Biochemist: The site on the mRNA interferase RelE/StbE from Bacteroidota mixes charged and greasy side chains across helices and a strand. How does an antibody Fv cover the hydrophobic parts while finding partners for the charges it buries?

The target sequence: MEIRINKTFLKELAKIPRGQRKKVETFLFDHLQEYNHLFDIPGLKKLQGYKNYYRLRFGNYRAGIRYENNTIYFERLLHRKDMYKFYP

The starting Fv, numbered sequentially along each chain: VH: QVQLLESGGKLVKPGGSLRLSCAASGFTFSKWYMIWIRQAPGKGLEWISYINDDGSDTIYADSLMGRFTISRDNAKNSLYLQMNSLRTEDTAVYYCARATYFKIYTDPYLGGLLHWGQGTLVTVSS VL: DIVMTQSPLSLPVTPGEPASISCRSSQSLLRSNGFNYLEWYLQKPGQSPQLLIYLNYIPLSGVPDRFSGSGSGTDFTLKISRVEAEDAGVYYCMQVFQLPHTFGGGTKVEIK

Structure prediction before any mutation:
């Protein structure tokens, strides 16, 4: 599974509180490469009404994810109150 | 818990050969890119070599002049550095490190060396 | 290979004062994606190096807020807004723009 991270996601990662950033970093840098398939990722949920769009929960934050052609795209990192307003 | 442990550092005469090992645990070694880095006593860090996950791609610092070979055995969770024609300037602590790989759009990013071993000392002296 | 040049070589600093470390590359580290492919590391006495900052400006989560990275292209700066005793050690920049990667020569920060 190929891993791609959007510029917007990285800019948002840099702005979230340090404790929450640690959870995202641990997942991205230590755990993500261990998975072979999208649905092996714990806590992954499909966004209702959208094809190929998912989310992961990191405390009060959510990663907005797109999956196509065996490639996972990290597109947004938003507070839970904003996630469904602005993603996809 | 990610752990990297270098071994094999010892005193060797100039012109000799030595193989270093890096034992990996706490992660699926075969999925990760690995790097060797050295540091001569009282000197700065020097990037040595890189190997991808299946060992099909390797890159070396030009300063090594083809004397070193990086390899891996994924069945043994081990990374190796074969050092030949050793010189006194090869005296250093040798570290292995695990690299993070991803793409930003289509551009590869290889870096983020969060996990380093403690190093093994190679001394090259007459 | 990309040559990385750090200055100063040694930086004595009084606790509580700011510190600024320069790193220059022989070619641009900026990609079309808008990121500079530069990392900062700290090696404390007797320890292995530790990552502080990746992509020039993103601090690792365990890194105190007093550390920041700035610059673009060929000129980069690591700043410590108020140096503490635990910040002593040798700071290295590393380009990850192309293989082989290369480190700067290091800047030793000493607490006076």
């Amino acid at each position: 599974m190929e891993i791609r991270i959007n510029k917007t996601f990285l800019k948002e990662l840099a702005k979230i509180p340090r404790g929450q950033r640690k959870k995202v970093e641990t997942f991205l840098f230590d755990h993500l490469q261990e998975y072979n398939h999208l649905f092996d990722i714990p806590g992954l949920k499909k966004l209702q009404g959208y094809k190929n769009y998912y989310r992961l929960r990191f405390g009060n934050y959510r990663a907005g994810i797109r999956y196509e052609n065996n490639t996972i795209y990290f597109e947004r990192l938003l507070h839970r109150k904003d996630m469904y307003k602005f993603y996809p | 818990q990610v752990q990297l442990l270098e071994s094999g550092g010892k005193l060797v005469k100039p012109g000799g050969s030595l193989r270093l090992s890096c034992a990996a645990s706490g992660f699926t070694f075969s999925k990760w890119y690995m790097i060797w880095i050295r540091q001569a006593p009282g000197k700065g860090l020097e990037w040595i070599s890189y190997i991808n996950d299946d060992g099909s791609d390797t890159i070396y610092a030009d300063s090594l002049m083809g004397r070193f070979t990086i390899s891996r055995d994924n069945a043994k969770n081990s990374l190796y550095l074969q050092m030949n024609s050793l010189r006194t300037e090869d005296t250093a602590v040798y570290y292995c490190a695990r690299a993070t790989y991803f793409k930003i759009y289509t551009d590869p990013y290889l870096g983020g060396l969060l996990h380093w071993g403690q190093g093994t000392l190679v001394t090259v002296s007459s | 290979d990309i040559v990385m040049t750090q200055s100063p070589l040694s930086l004595p600093v009084t606790p509580g004062e700011p510190a600024s470390i320069s790193c220059r590359s022989s070619q641009s580290l900026l990609r079309s994606n808008g990121f500079n492919y530069l990392e900062w590391y700290l090696q404390k006495p007797g320890q292995s190096p530790q990552l502080l900052i990746y992509l020039n400006y993103i601090p690792l989560s365990g890194v105190p807020d007093r550390f920041s990275g700035s610059g673009s292209g060929t000129d980069f700066t690591l700043k410590i807004s108020r140096v503490e005793a635990e910040d002593a050690g040798v700071y290295y920049c590393m380009q990850v723009f192309q293989l082989p990667h290369t480190f700067g020569g290091g800047t030793k920060v000493e607490i006076k």

Structural biologist: We can compare variants with the working design, the best one so far. Every structure and outcome here comes from a computational prediction, with no laboratory measurement behind it.

Biochemist: What about heavy-chain I104W/Y105E, in CDR-H3? I104 rests on target L10, while Y105 only grazes target R4 and I5.

Structural biologist: Predicted affinity is lower. W104 reaches target I5 as well as L10, and E105 hydrogen-bonds to the backbone of I5 and K7, but light-chain L55 loses L10. The bulky indole may disturb the shared packing there, though the glutamate could also carry a cost.

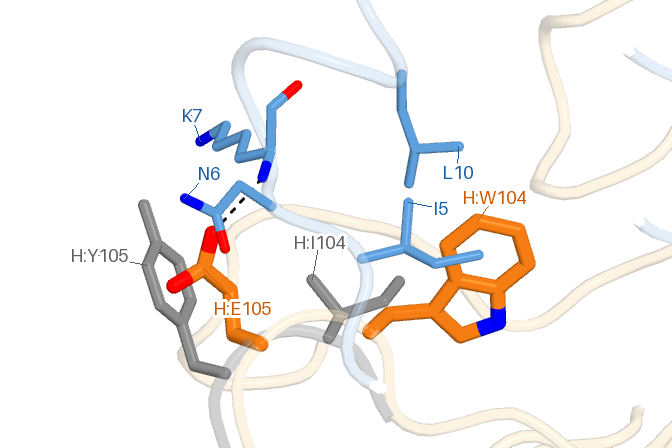
Heavy-chain I104W/Y105E near target I5, N6, K7 and L10, with old side chains gray, new ones orange and target residues blue. Only one of the repeated predictions is pictured each time, with dashes for its possible hydrogen bonds; some don't hold up in repeat predictions, and the text doesn't count them.

Biochemist: And light-chain G34R/S61T? G34, in CDR-L1, skims target K7. S61, in CDR-L2, lies against target R21 and K22 and hydrogen-bonds to E25.

Structural biologist: This pair is predicted to weaken binding. R34 puts a positive charge beside target K7. T61 keeps the bonds to E25 and adds one to the K22 backbone, but no longer packs against R21. Repulsion and the branched threonine are both plausible causes.

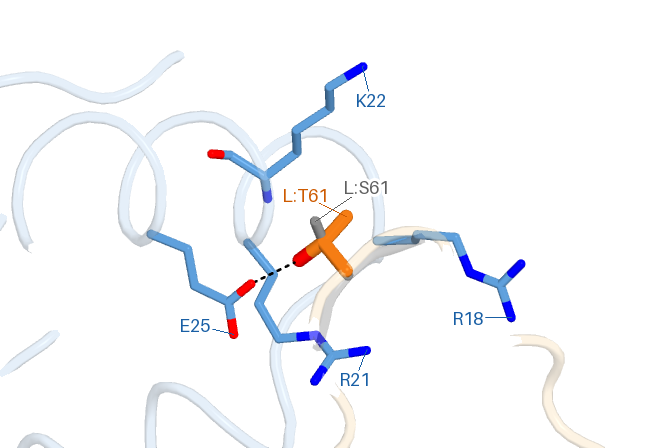
Light-chain S61T with target R18, R21, K22 and E25.

Biochemist: What of light-chain L55Y/L60D, both in CDR-L2? L55 contacts target L10, and L60 sits at the fringe of target R21, E25 and F29.

Structural biologist: It underperforms badly in silico. No reliable pose emerges, so there are no new contacts to read. An aspartate near target E25 might be repelled, or the tyrosine might fit poorly, but both ideas are conjecture.

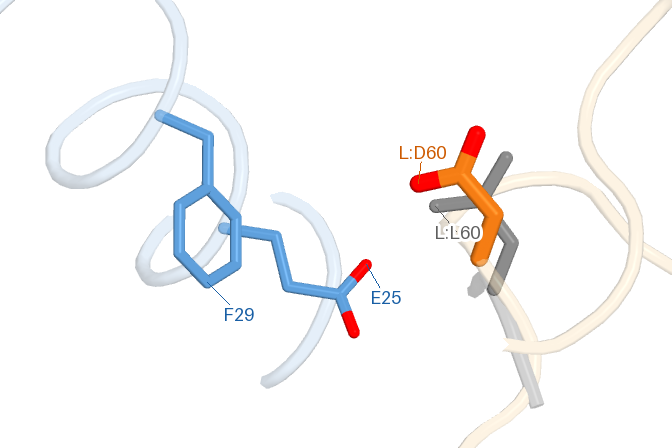
Light-chain L60D with target E25 and F29.

Biochemist: Take heavy-chain R98E/T106V, in CDR-H3. R98 forms a salt bridge with target D30 and a hydrogen bond to the F29 backbone. T106 hardly reaches target R4.

Structural biologist: Predicted affinity is much lower. Both arginine interactions vanish, E98 faces the like charge of target D30, and heavy-chain W32 loses target F29. Since V106 remains peripheral, the charge reversal is the likelier cause.

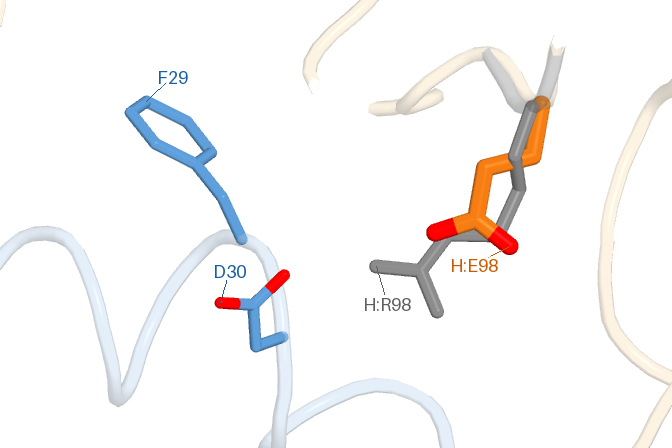
Heavy-chain R98E with target F29 and D30.

Biochemist: How about heavy-chain T28L with light-chain P59Q? T28, in CDR-H1, hydrogen-bonds to target E34 through backbone and side chain. P59, in CDR-L2, bonds to target R21 through its backbone.

Structural biologist: The combination is predicted to strengthen binding, and becomes the working design. Both backbone bonds persist, and L28 trades its side-chain bond for packing on target E34, although heavy-chain K31 loses a bond to that residue's backbone. Leucine may cover the glutamate's methylenes, and replacing proline may relax the loop. Neither edit can take the credit alone.

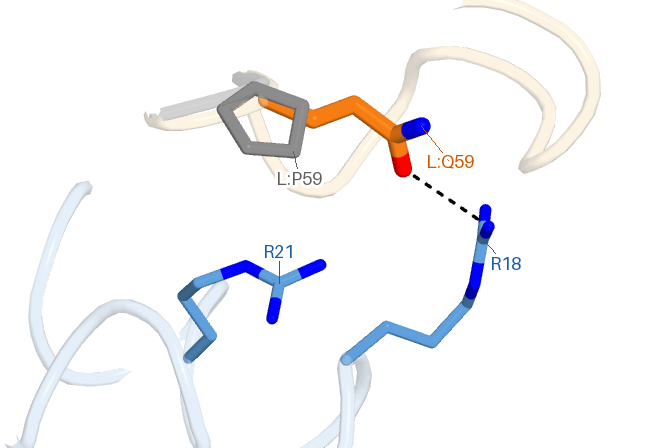
Light-chain P59Q with target R18 and R21.

Biochemist: And light-chain N33S/L60H? N33, in CDR-L1, brushes target K7, and L60 is only marginally in contact with target E25 and F29.

Structural biologist: It outperforms the working design in silico, so both edits carry forward. H60 hydrogen-bonds to target E25, while S33 stays peripheral. Light-chain Y57 gains packing on target K11, and light-chain D65 gives up its salt bridge with target R18. Offering E25 another polar partner is a plausible explanation, though the histidine is not tested alone.

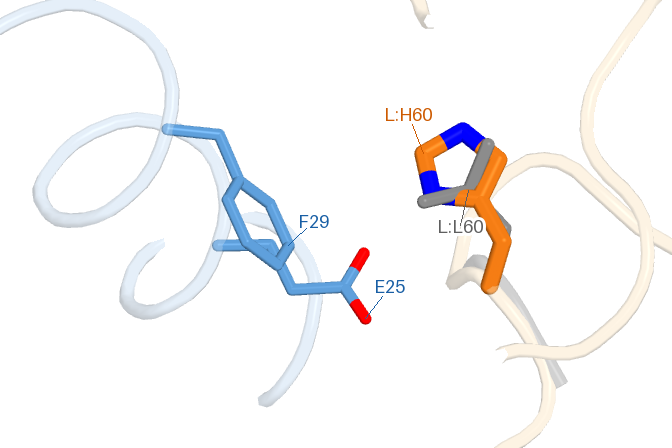
Light-chain L60H with target E25 and F29.

Biochemist: What happens with heavy-chain Y105H and light-chain S61R? Y105 is loosely beside target R4 and I5, while S61 contacts target R21, K22 and E25.

Structural biologist: Predicted affinity is lower. H105 gains a backbone bond with target I5, and R61 reaches target T26 and forms a salt bridge with D30. However, light-chain Y57, Q59 and V63 lose their respective contacts with target K11, R21 and R18. The long arginine may gain its partners by displacing the surrounding loop.

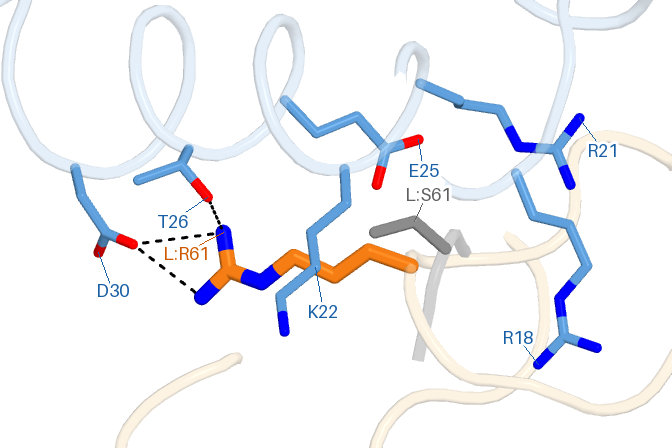
Light-chain S61R with target R18, R21, K22, E25, T26 and D30.

Biochemist: Consider heavy-chain Y101M with light-chain L55F. Y101, in CDR-H3, bonds to target Q33 through its backbone, and L55 leans on target L10.

Structural biologist: Predicted affinity is essentially unchanged, and the working design stays. Both contacts survive, though light-chain Y57 leaves target K11. A backbone bond need not depend on the side chain, and phenylalanine seems to cover L10 much as leucine does. An aromatic ring at 55 is therefore unlikely by itself to explain the L55Y/L60D result.

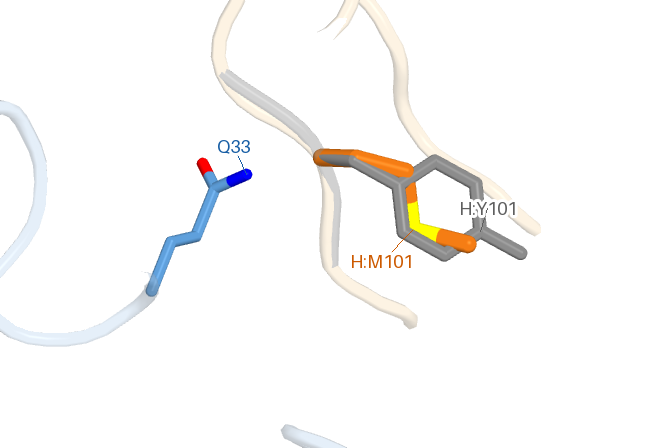
Heavy-chain Y101M with target Q33.

Biochemist: What about light-chain Y54F/I58V? Y54, a framework residue, hydrogen-bonds to target E25 and packs against E25 and F29. I58, in CDR-L2, spans target L10 and A14.

Structural biologist: These edits are predicted to weaken binding severely. F54 retains only target F29, V58 retains only A14, and light-chain V63 loses its backbone bond to target R18. Removing just a hydroxyl and a carbon seems to cost both a partner for E25 and cover for L10, in unknown proportions.

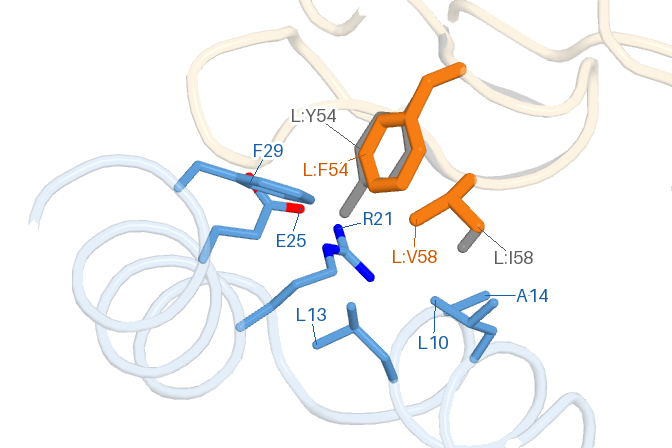
Light-chain Y54F/I58V with target L10, L13, A14, R21, E25 and F29.

Biochemist: And light-chain Y54L/S61T? Both original residues hydrogen-bond to target E25, with Y54 also against F29 and S61 against R21 and K22.

Structural biologist: This variant underperforms in silico. L54 keeps target F29 but loses E25, and T61 again holds E25 while leaving R21. Light-chain L55, I58 and Q59 also shed contacts, though light-chain D65 regains target R18. The pattern suggests that the hydroxyl at 54 and the small serine at 61 help seat this loop.

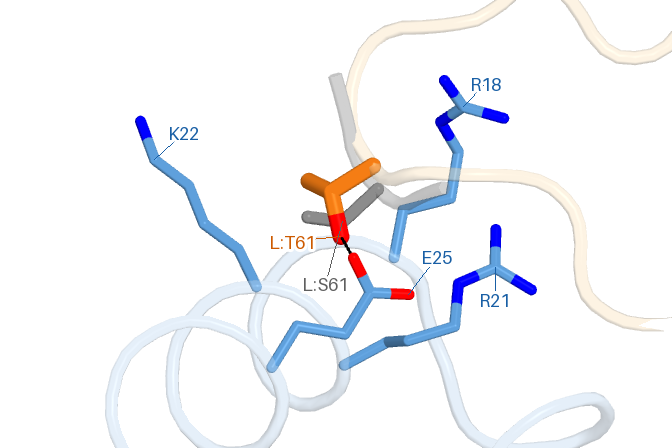
Light-chain S61T with target R18, R21, K22 and E25.

Biochemist: How does heavy-chain T100R/K103W fare, in CDR-H3? T100 touches target F29. K103 pairs its backbone with target I3 and I5 and forms a salt bridge with E2, but lies near the positive R4.

Structural biologist: Predicted affinity is lower. W103 keeps the backbone pairing and packs on target E2 and R4, but the salt bridge is gone. R100 bridges to target D30, while heavy-chain W32, R98 and L114 lose their contacts with target F29. The new charge pair probably fails to repay those losses.

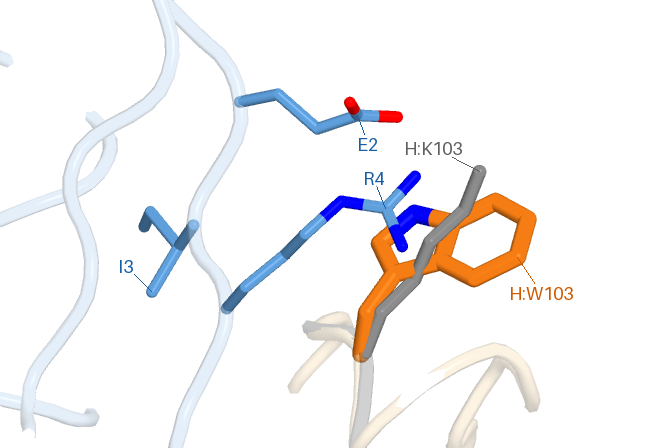
Heavy-chain K103W with target E2, I3 and R4.

Biochemist: What of heavy-chain Y105L with light-chain F35Y? Y105 makes little contact with target R4 and I5, and F35, in CDR-L1, lies on target K7 and L10.

Structural biologist: The pair has little predicted effect on binding and is not kept. Y35 preserves the packing and hydrogen-bonds to the target backbone at K7 and K11, while light-chain Y57 loses K11. L105 gains the backbone bond with target I5, as glutamate and histidine do. New hydrogen bonds may bring little when they merely replace bonds to water.

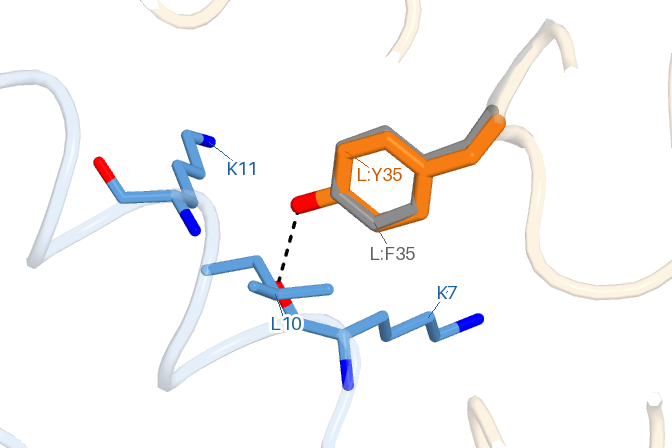
Light-chain F35Y with target K7, L10 and K11.

Biochemist: And light-chain S33A/Y57F? S33 is at the edge of target K7, and Y57, in CDR-L2, rests against target K11 and A14.

Structural biologist: It is about level with the working design in silico, so nothing carries forward. A33 makes a backbone bond to target K7, and F57 keeps the same packing. Apparently neither hydroxyl contributes much.

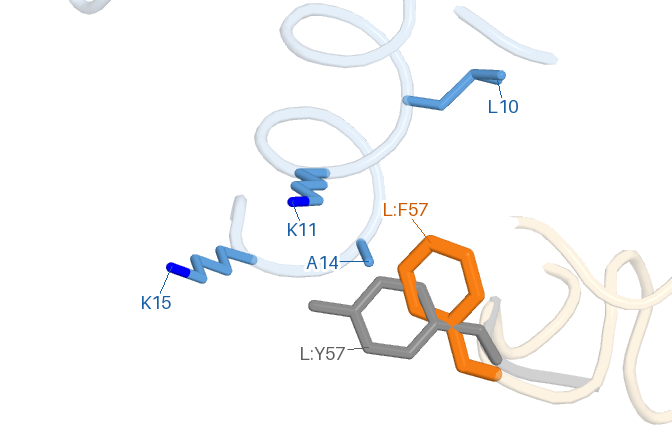
Light-chain Y57F with target L10, K11, A14 and K15.

Biochemist: What about heavy-chain T100I with light-chain S33W? T100 packs against target F29, and S33 scarcely meets target K7.

Structural biologist: Predicted affinity hardly moves, and the working design stands. I100 still contacts target F29, suggesting that either branched side chain serves. W33 makes only a backbone bond to target K7, as alanine does, so its ring probably finds little to cover.

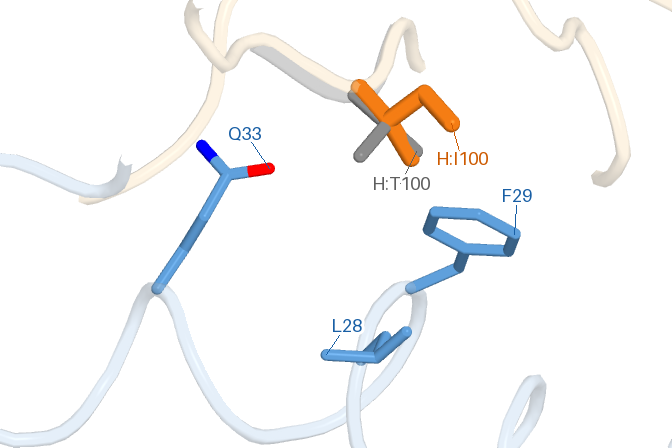
Heavy-chain T100I with target L28, F29 and Q33.

Biochemist: And heavy-chain F102G with light-chain I58D? F102, in CDR-H3, covers target I3 and I5, and I58 covers target L10 and A14.

Structural biologist: Predicted affinity is far lower. G102 only grazes target I3, D58 has no stable target contact, and light-chain L55, Y57 and Q59 lose contacts too. Some new ones appear elsewhere, but they probably cannot offset stripping cover from both hydrophobic patches.

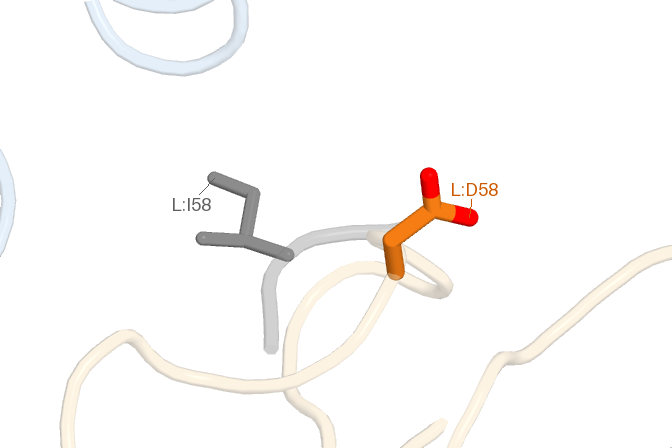
Light-chain I58D, with the old binder overlaid on the new pose and no target residue near enough to draw.

Biochemist: Which design comes out best overall?

Structural biologist: The one carrying heavy-chain T28L and light-chain N33S/P59Q/L60H. It greatly outperforms the starting design in silico, with a confidently predicted interface in which the light-chain Q59 side chain also bonds to target R21.

Its sequence: VH: QVQLLESGGKLVKPGGSLRLSCAASGFLFSKWYMIWIRQAPGKGLEWISYINDDGSDTIYADSLMGRFTISRDNAKNSLYLQMNSLRTEDTAVYYCARATYFKIYTDPYLGGLLHWGQGTLVTVSS VL: DIVMTQSPLSLPVTPGEPASISCRSSQSLLRSSGFNYLEWYLQKPGQSPQLLIYLNYIQHSGVPDRFSGSGSGTDFTLKISRVEAEDAGVYYCMQVFQLPHTFGGGTKVEIK

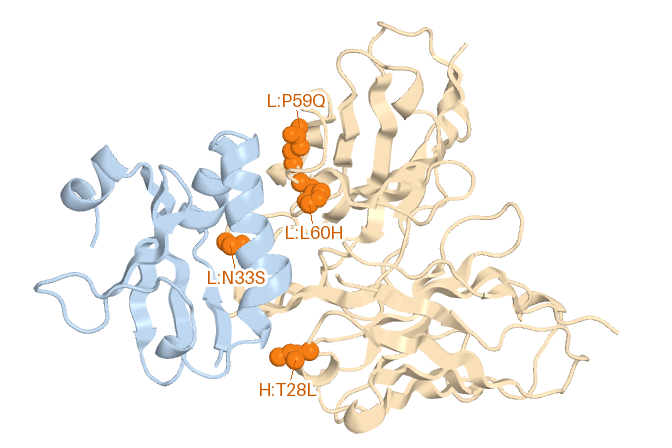
The whole final complex, with the target pale blue, the binder pale orange and side chains that differ from the start as orange spheres.

Biochemist: So what does this target want from a binder?

Structural biologist: Edits come in pairs, so single-position preferences are inferences. The predictions favor fitted hydrophobic cover: heavy-chain F102 on target I3 and I5, heavy-chain I104 and light-chain F35, L55 and I58 around target L10, and heavy-chain W32, T100 and L114 on target F29.

For the acidic residues, they favor positive heavy-chain R98 at target D30 and K103 at target E2, and hydrogen-bonding light-chain Y54, H60 and a small S61 at target E25. The best design also places heavy-chain L28 against target E34 and light-chain Q59 beside target R21. Heavy-chain 101 and light-chain 33 appear tolerant, and light-chain 57 can do without its hydroxyl.

They disfavor like charges beside target D30 or K7, and probably E25, as well as trimming the hydrophobic anchors or adding bulk that gains contacts at its neighbors' expense.